# Fitting a minibinder to the loops of allophanate hydrolase 2 subunit 1

A surface made mostly of loops poses a mixed chemical problem: exposed backbone groups and charged side chains lie among prolines and other nonpolar residues, and a binder must compensate for the water it displaces. The target here, allophanate hydrolase 2 subunit 1 from Agarivorans, presented such a site. All structures and outcomes below were computed, and none was measured in an experiment.

Target sequence (possibly a single domain): MYCIDYVNEDSVLVSSISAPHCQALPDLANFLKNQLTNITDIIVASDTLLCIGNSQTQFESIGISVQQFEVQLSKRTSHQVFDIPVCYAEQLAPDLTAVAQQLQLSVNQAIELHKQSVYKVKMIGFMPGFTYLSGLNPQLKLPRKSTPLSKVPAGSLAIAEDMSAVYPSDSPGGWHIIGQSPIKLFDKHLDPMCPLTVGDQVRFVELSYKEFLSYGDSSD

Starting minibinder of 86 residues: MSSFQYRLPLYDEDTGEYLGVFDPDFMAFIAKKIEDLRLNEEKTLRVEFPNGEEGIFRAKIIRLNPDTNRVEIMDDIDVPIETIRR

Each mutant was built from and compared with the reference, meaning the best design up to that point.

## 1. Binder positions 23 and 78

Changing aspartate 23 to isoleucine and aspartate 78 to serine was predicted to impair binding. The aspartates had formed salt bridges with target Arg144 and Lys188, respectively, and the mutant could not be placed reliably. Lost charge pairing was a plausible cause, though the substitutions' effects could not be separated. The starting design remained the reference.

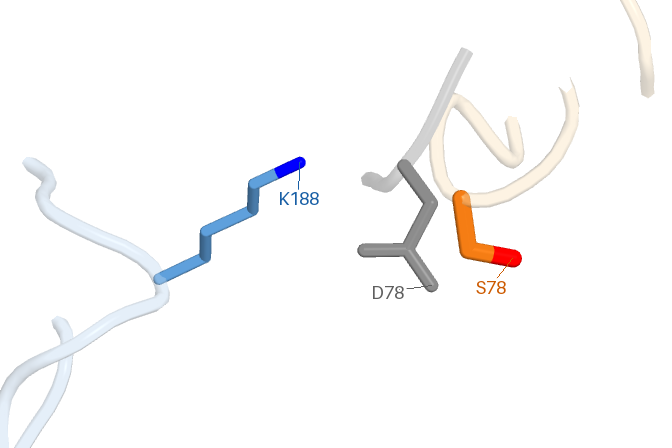
Aspartate 78 to serine near target Lys188, overlaid on the earlier pose, with the old side chain gray, the new one orange and the target blue. The close-ups each come from a single predicted structure, whose polar contacts are dashed; the text goes by what most predictions agree on, which may be fewer bonds.

## 2. Binder positions 25 and 74

The mutant combining aspartate 25 to proline with methionine 74 to glutamine ranked worse. Binder Asp25 had paired with target Arg144, hydrogen-bonded to the Gly174 backbone and rested against Gly173 and Trp175. Binder Met74 had only grazed target Phe126. No dependable pose emerged, but losing the aspartate's network seemed the likelier cause.

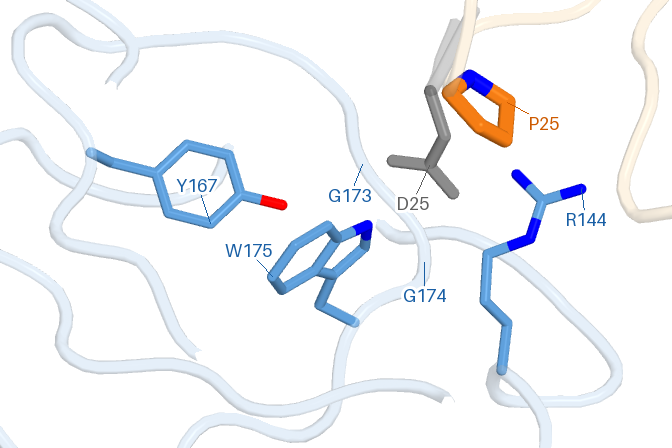
Aspartate 25 to proline, overlaid on the earlier pose near target Arg144, Gly173, Gly174 and Trp175.

## 3. Binder positions 72 and 75

Glutamate 72 to glutamine and aspartate 75 to methionine together gave a predicted gain. Binder Gln72 kept the contact with target Phe126. Where the aspartate had skimmed target Phe126 and Pro128, methionine settled against Met127 and Ser171, while binder Pro24 and Ile77 added contacts. Removing charge beside a nonpolar patch may have helped. This mutant became the reference.

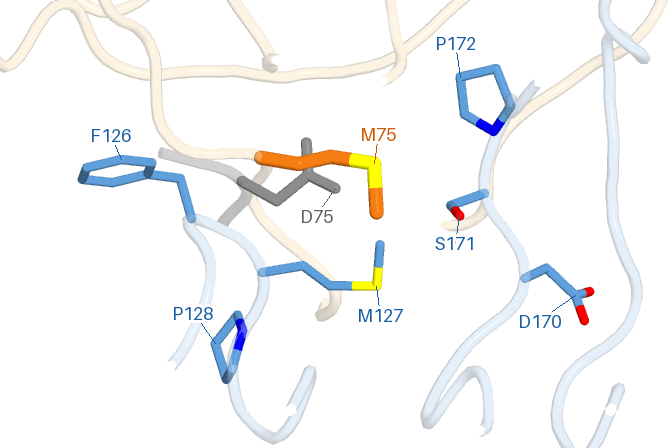
Aspartate 75 to methionine among target Phe126, Met127, Pro128 and Ser171.

## 4. Binder position 81

Isoleucine 81 to glutamate was predicted to be deleterious. The isoleucine had lain against target Asp170 and Ser171, whereas glutamate found no lasting contact and the binder shifted. Lost nonpolar packing and repulsion from Asp170 were both reasonable explanations.

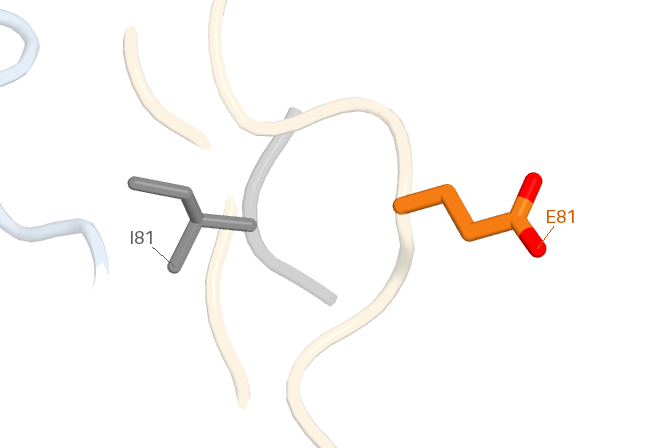
Isoleucine 81 to glutamate, with the old binder overlaid on the new pose and no target residue close enough to draw.

## 5. Binder positions 5 and 24

A large predicted loss followed glutamine 5 to arginine with proline 24 to isoleucine. Binder Gln5 had hydrogen-bonded to the backbone of target Arg144 and Lys145, and binder Pro24 had nestled against target Pro148, Pro172 and Gly173. The mutant's placement was uncertain. Either added positive charge near basic residues or loss of the compact proline ring could have been responsible.

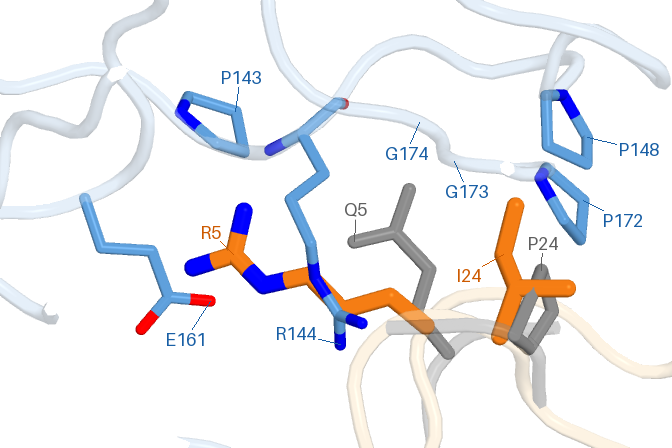
Proline 24 to isoleucine and glutamine 5 to arginine, overlaid on the earlier pose near target Arg144, Pro148, Pro172 and Gly173.

## 6. Binder position 73

Isoleucine 73 to lysine ranked far worse. The isoleucine had only brushed target Phe126, so contacts did not explain why the mutant lacked a reliable pose. A charge here may have disturbed the binder's own fold.

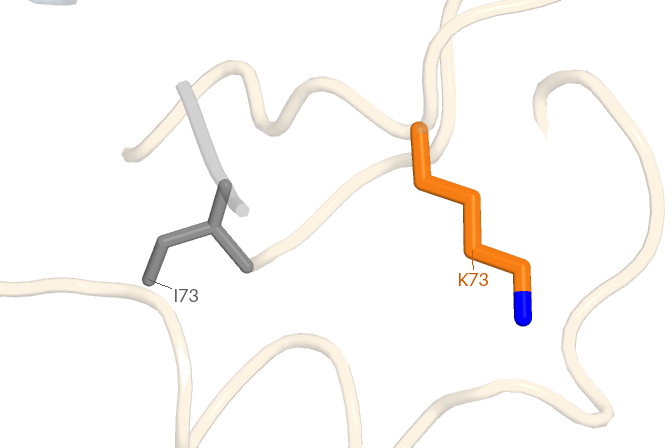
Isoleucine 73 to lysine, overlaid on the earlier pose, with no target residue within drawing distance.

## 7. Binder position 6

Tyrosine 6 to tryptophan was inferior by the score. Both rings lay against target Arg144, Lys145, Pro148 and Gly174. Tryptophan also reached Ser146, but traded hydrogen bonds to the Lys145 and Gly174 backbone for bonding to that of Ser146. Tyrosine apparently matched the backbone geometry better.

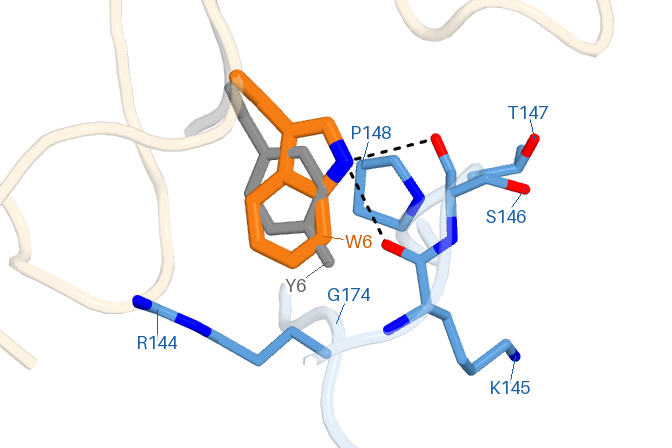
Tyrosine 6 to tryptophan near target Lys145, Ser146, Pro148 and Gly174, with the old binder overlaid on the new pose.

## 8. Binder position 23

Aspartate 23 to proline was predicted to impair binding severely. It removed the carboxylate that paired with target Arg144, and no trustworthy pose remained. Proline also lacks a backbone amide hydrogen and may have distorted the binder strand, which would fit the milder loss in the mutant carrying isoleucine here.

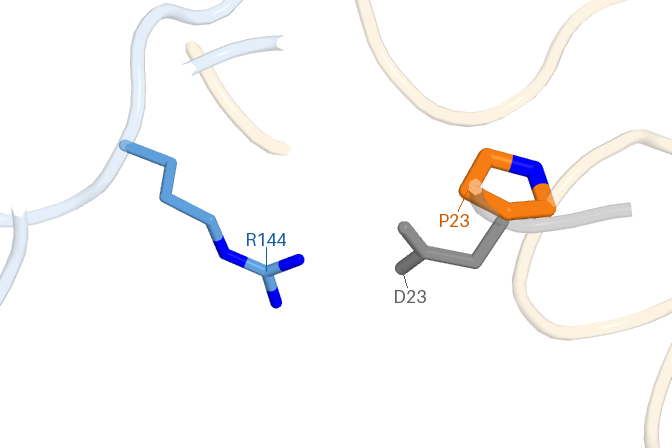
Aspartate 23 to proline, overlaid on the earlier pose beside target Arg144.

## 9. Binder position 81

Isoleucine 81 to leucine was predicted to improve binding. Leucine kept the contacts with target Asp170 and Ser171 and added Lys151 and Pro172, while binder Thr83 came against target Ser150 and Lys151. Moving the branch point farther from the backbone probably improved the fit. Leucine was carried forward.

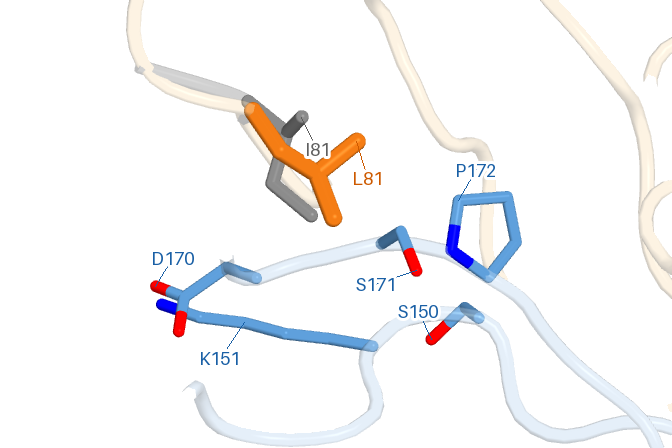
Isoleucine 81 to leucine near target Lys151, Asp170, Ser171 and Pro172, with the old binder overlaid on the new pose.

## 10. Binder positions 55 and 83

With glycine 55 to serine and threonine 83 to valine, the mutant was superior by the score. Glycine had made no consistent contact, but serine hydrogen-bonded to the backbone of target Ser150. Valine preserved the packing against target Ser150 and Lys151, with a methyl replacing the hydroxyl. Either could have helped, and both entered the reference.

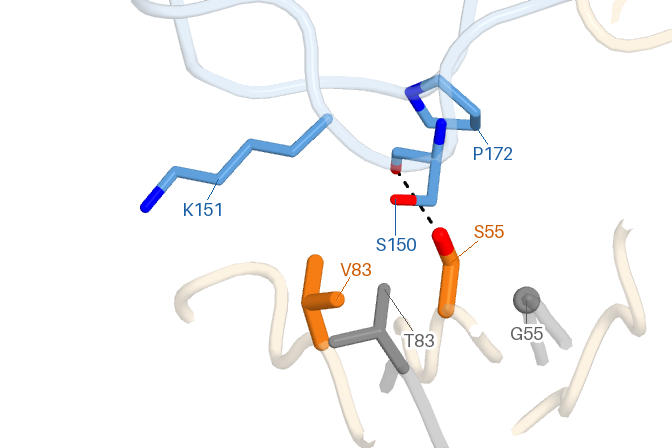
Threonine 83 to valine and glycine 55 to serine beside target Ser150, Lys151 and Pro172.

## 11. Binder positions 5 and 83

Pairing glutamine 5 to phenylalanine with valine 83 to isoleucine was predicted to be beneficial. Phenylalanine gave up hydrogen bonds to target Arg144 and Lys145 and merely grazed Arg144, but the backbone of binder Phe4 gained a bond to that arginine. Binder Ile83 stayed against target Ser150 and Lys151, and binder Ile77 reached target Met127. Loop adjustment or fuller packing may have outweighed the losses. Both substitutions were kept.

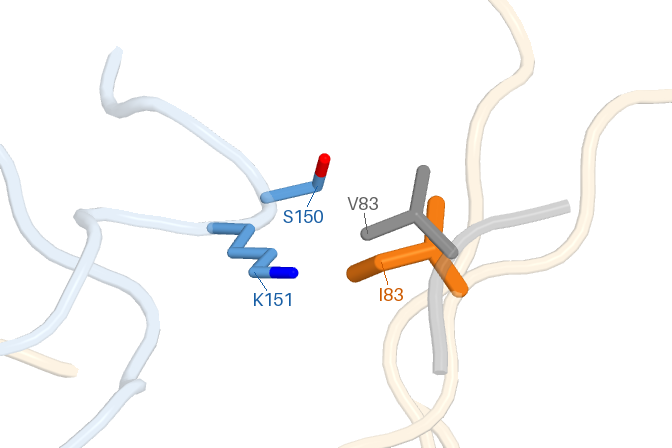
Valine 83 to isoleucine beside target Ser150 and Lys151.

## 12. Binder positions 78 and 83

Aspartate 78 to tryptophan with isoleucine 83 to tryptophan produced a large predicted loss. Binder Trp78 still touched target Lys188 but could not form the salt bridge. Binder Trp83 kept its packing partners and even hydrogen-bonded to target Ser150. The pose moved, suggesting that excess bulk, the lost charge or both outweighed that bond.

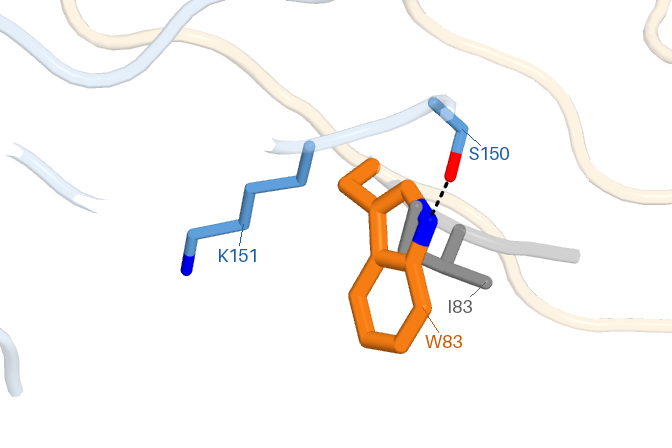
Isoleucine 83 to tryptophan beside target Ser150 and Lys151.

## 13. Binder positions 8 and 23

Leucine 8 to alanine plus aspartate 23 to proline ranked far worse. The leucine had contacted target Pro148 and the aspartate Arg144, and the mutant had no convincing placement. Because the proline alone had already caused a large predicted loss, this revealed little about binder Leu8.

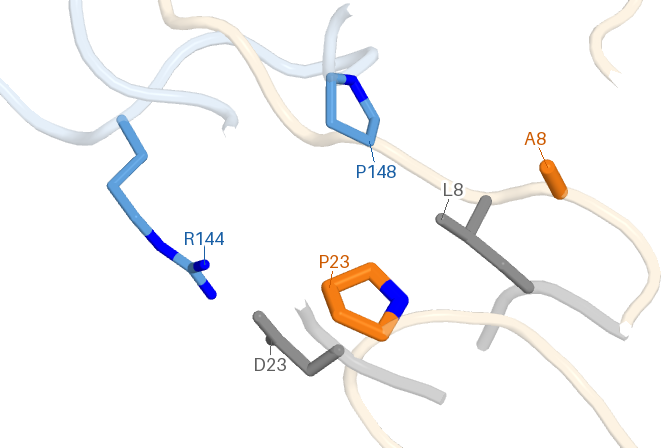
Aspartate 23 to proline and leucine 8 to alanine, overlaid on the earlier pose near target Arg144 and Pro148.

## 14. Binder positions 2 and 49

Serine 2 to glutamate with phenylalanine 49 to threonine was predicted to be strongly deleterious. Binder position 2 stayed peripheral. The phenylalanine had spanned target Pro148, Leu149, Ser150 and Pro172, whereas threonine reached only Ser150. Uncovering this largely nonpolar patch was probably the main cost.

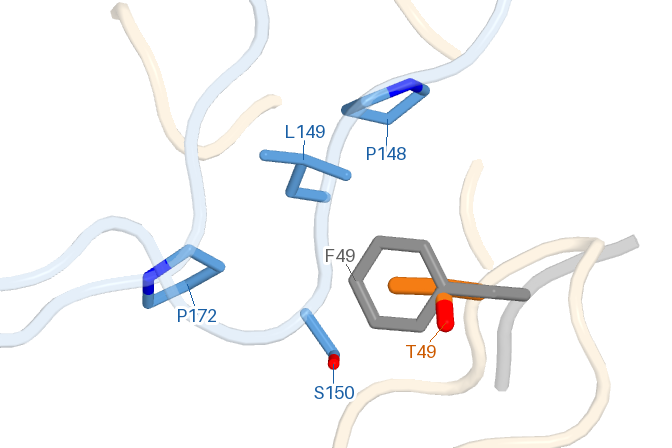
Phenylalanine 49 to threonine near target Pro148, Leu149, Ser150 and Pro172.

## 15. Binder positions 2 and 75

Changing serine 2 to aspartate and methionine 75 to isoleucine was inferior by the score. Binder Asp2 lost the serine's faint contacts, and Ile75 still touched target Ser171 but lacked the backbone hydrogen bond to Phe126. The binder shifted, breaking the bonds from its Phe4 and Asp23 to target Arg144. Branching near the backbone at position 75 may have prompted that movement.

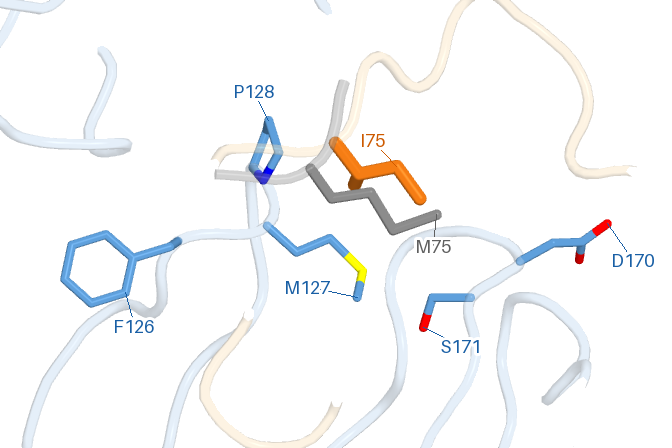
Methionine 75 to isoleucine among target Phe126, Met127, Pro128 and Ser171.

## 16. Binder positions 5 and 77

Phenylalanine 5 to proline with isoleucine 77 to leucine ranked worse. Proline likewise grazed target Arg144, and leucine retained target Met127, Pro128, Ser169 and Phe186 as neighbours. The contacts did not explain the predicted loss.

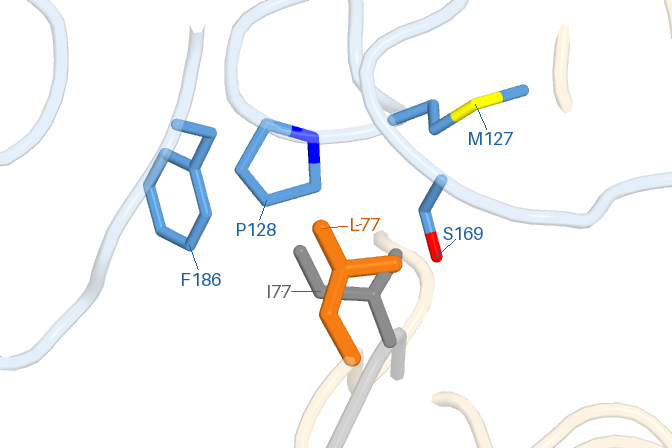
Isoleucine 77 to leucine among target Met127, Pro128, Ser169 and Phe186.

## What the predictions favored

Mutant 11 was the best design and ranked far better than the start. It had accumulated Phe5, Ser55, Gln72, Met75, Leu81 and Ile83.

Final sequence: MSSFFYRLPLYDEDTGEYLGVFDPDFMAFIAKKIEDLRLNEEKTLRVEFPNGEESIFRAKIIRLNPDTNRVQIMMDIDVPLEIIRR

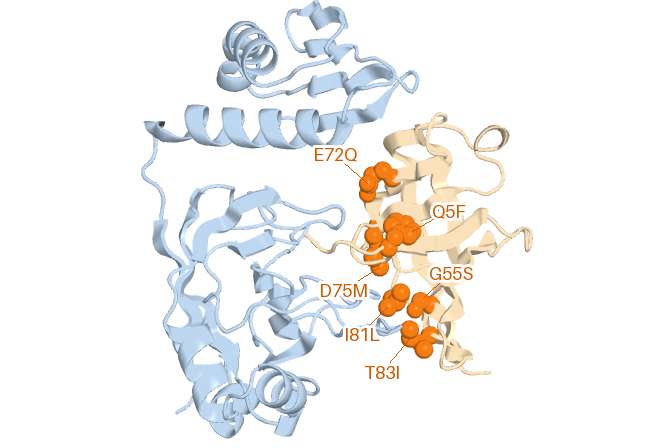
The final complex, with the target pale blue, the binder pale orange and side chains that differ from the start as orange spheres.

The predictions favored carboxylates facing the site's basic residues: binder Asp23 and Asp25 at target Arg144, and binder Asp78 at target Lys188. Exposed target backbone suited hydrogen bonds from binder Tyr6 and Ser55.

Nonpolar packing carried much of the rest. The rings of binder Pro24 and Phe49 covered target Pro148 and Pro172, binder Met75 and Ile77 met the region around target Met127, and the aliphatic binder residues Leu81 and Ile83 lay against target Lys151. Most of these preferences were inferred from paired substitutions, and only the gain from Leu81 was isolated.

On the binder, the predictions argued against charge at positions 73 and 81, proline at 23 and tryptophan at 6. Less conclusively, they discouraged removing the salt-bridging aspartates, shrinking Phe49 or crowding positions 78 and 83 with large rings.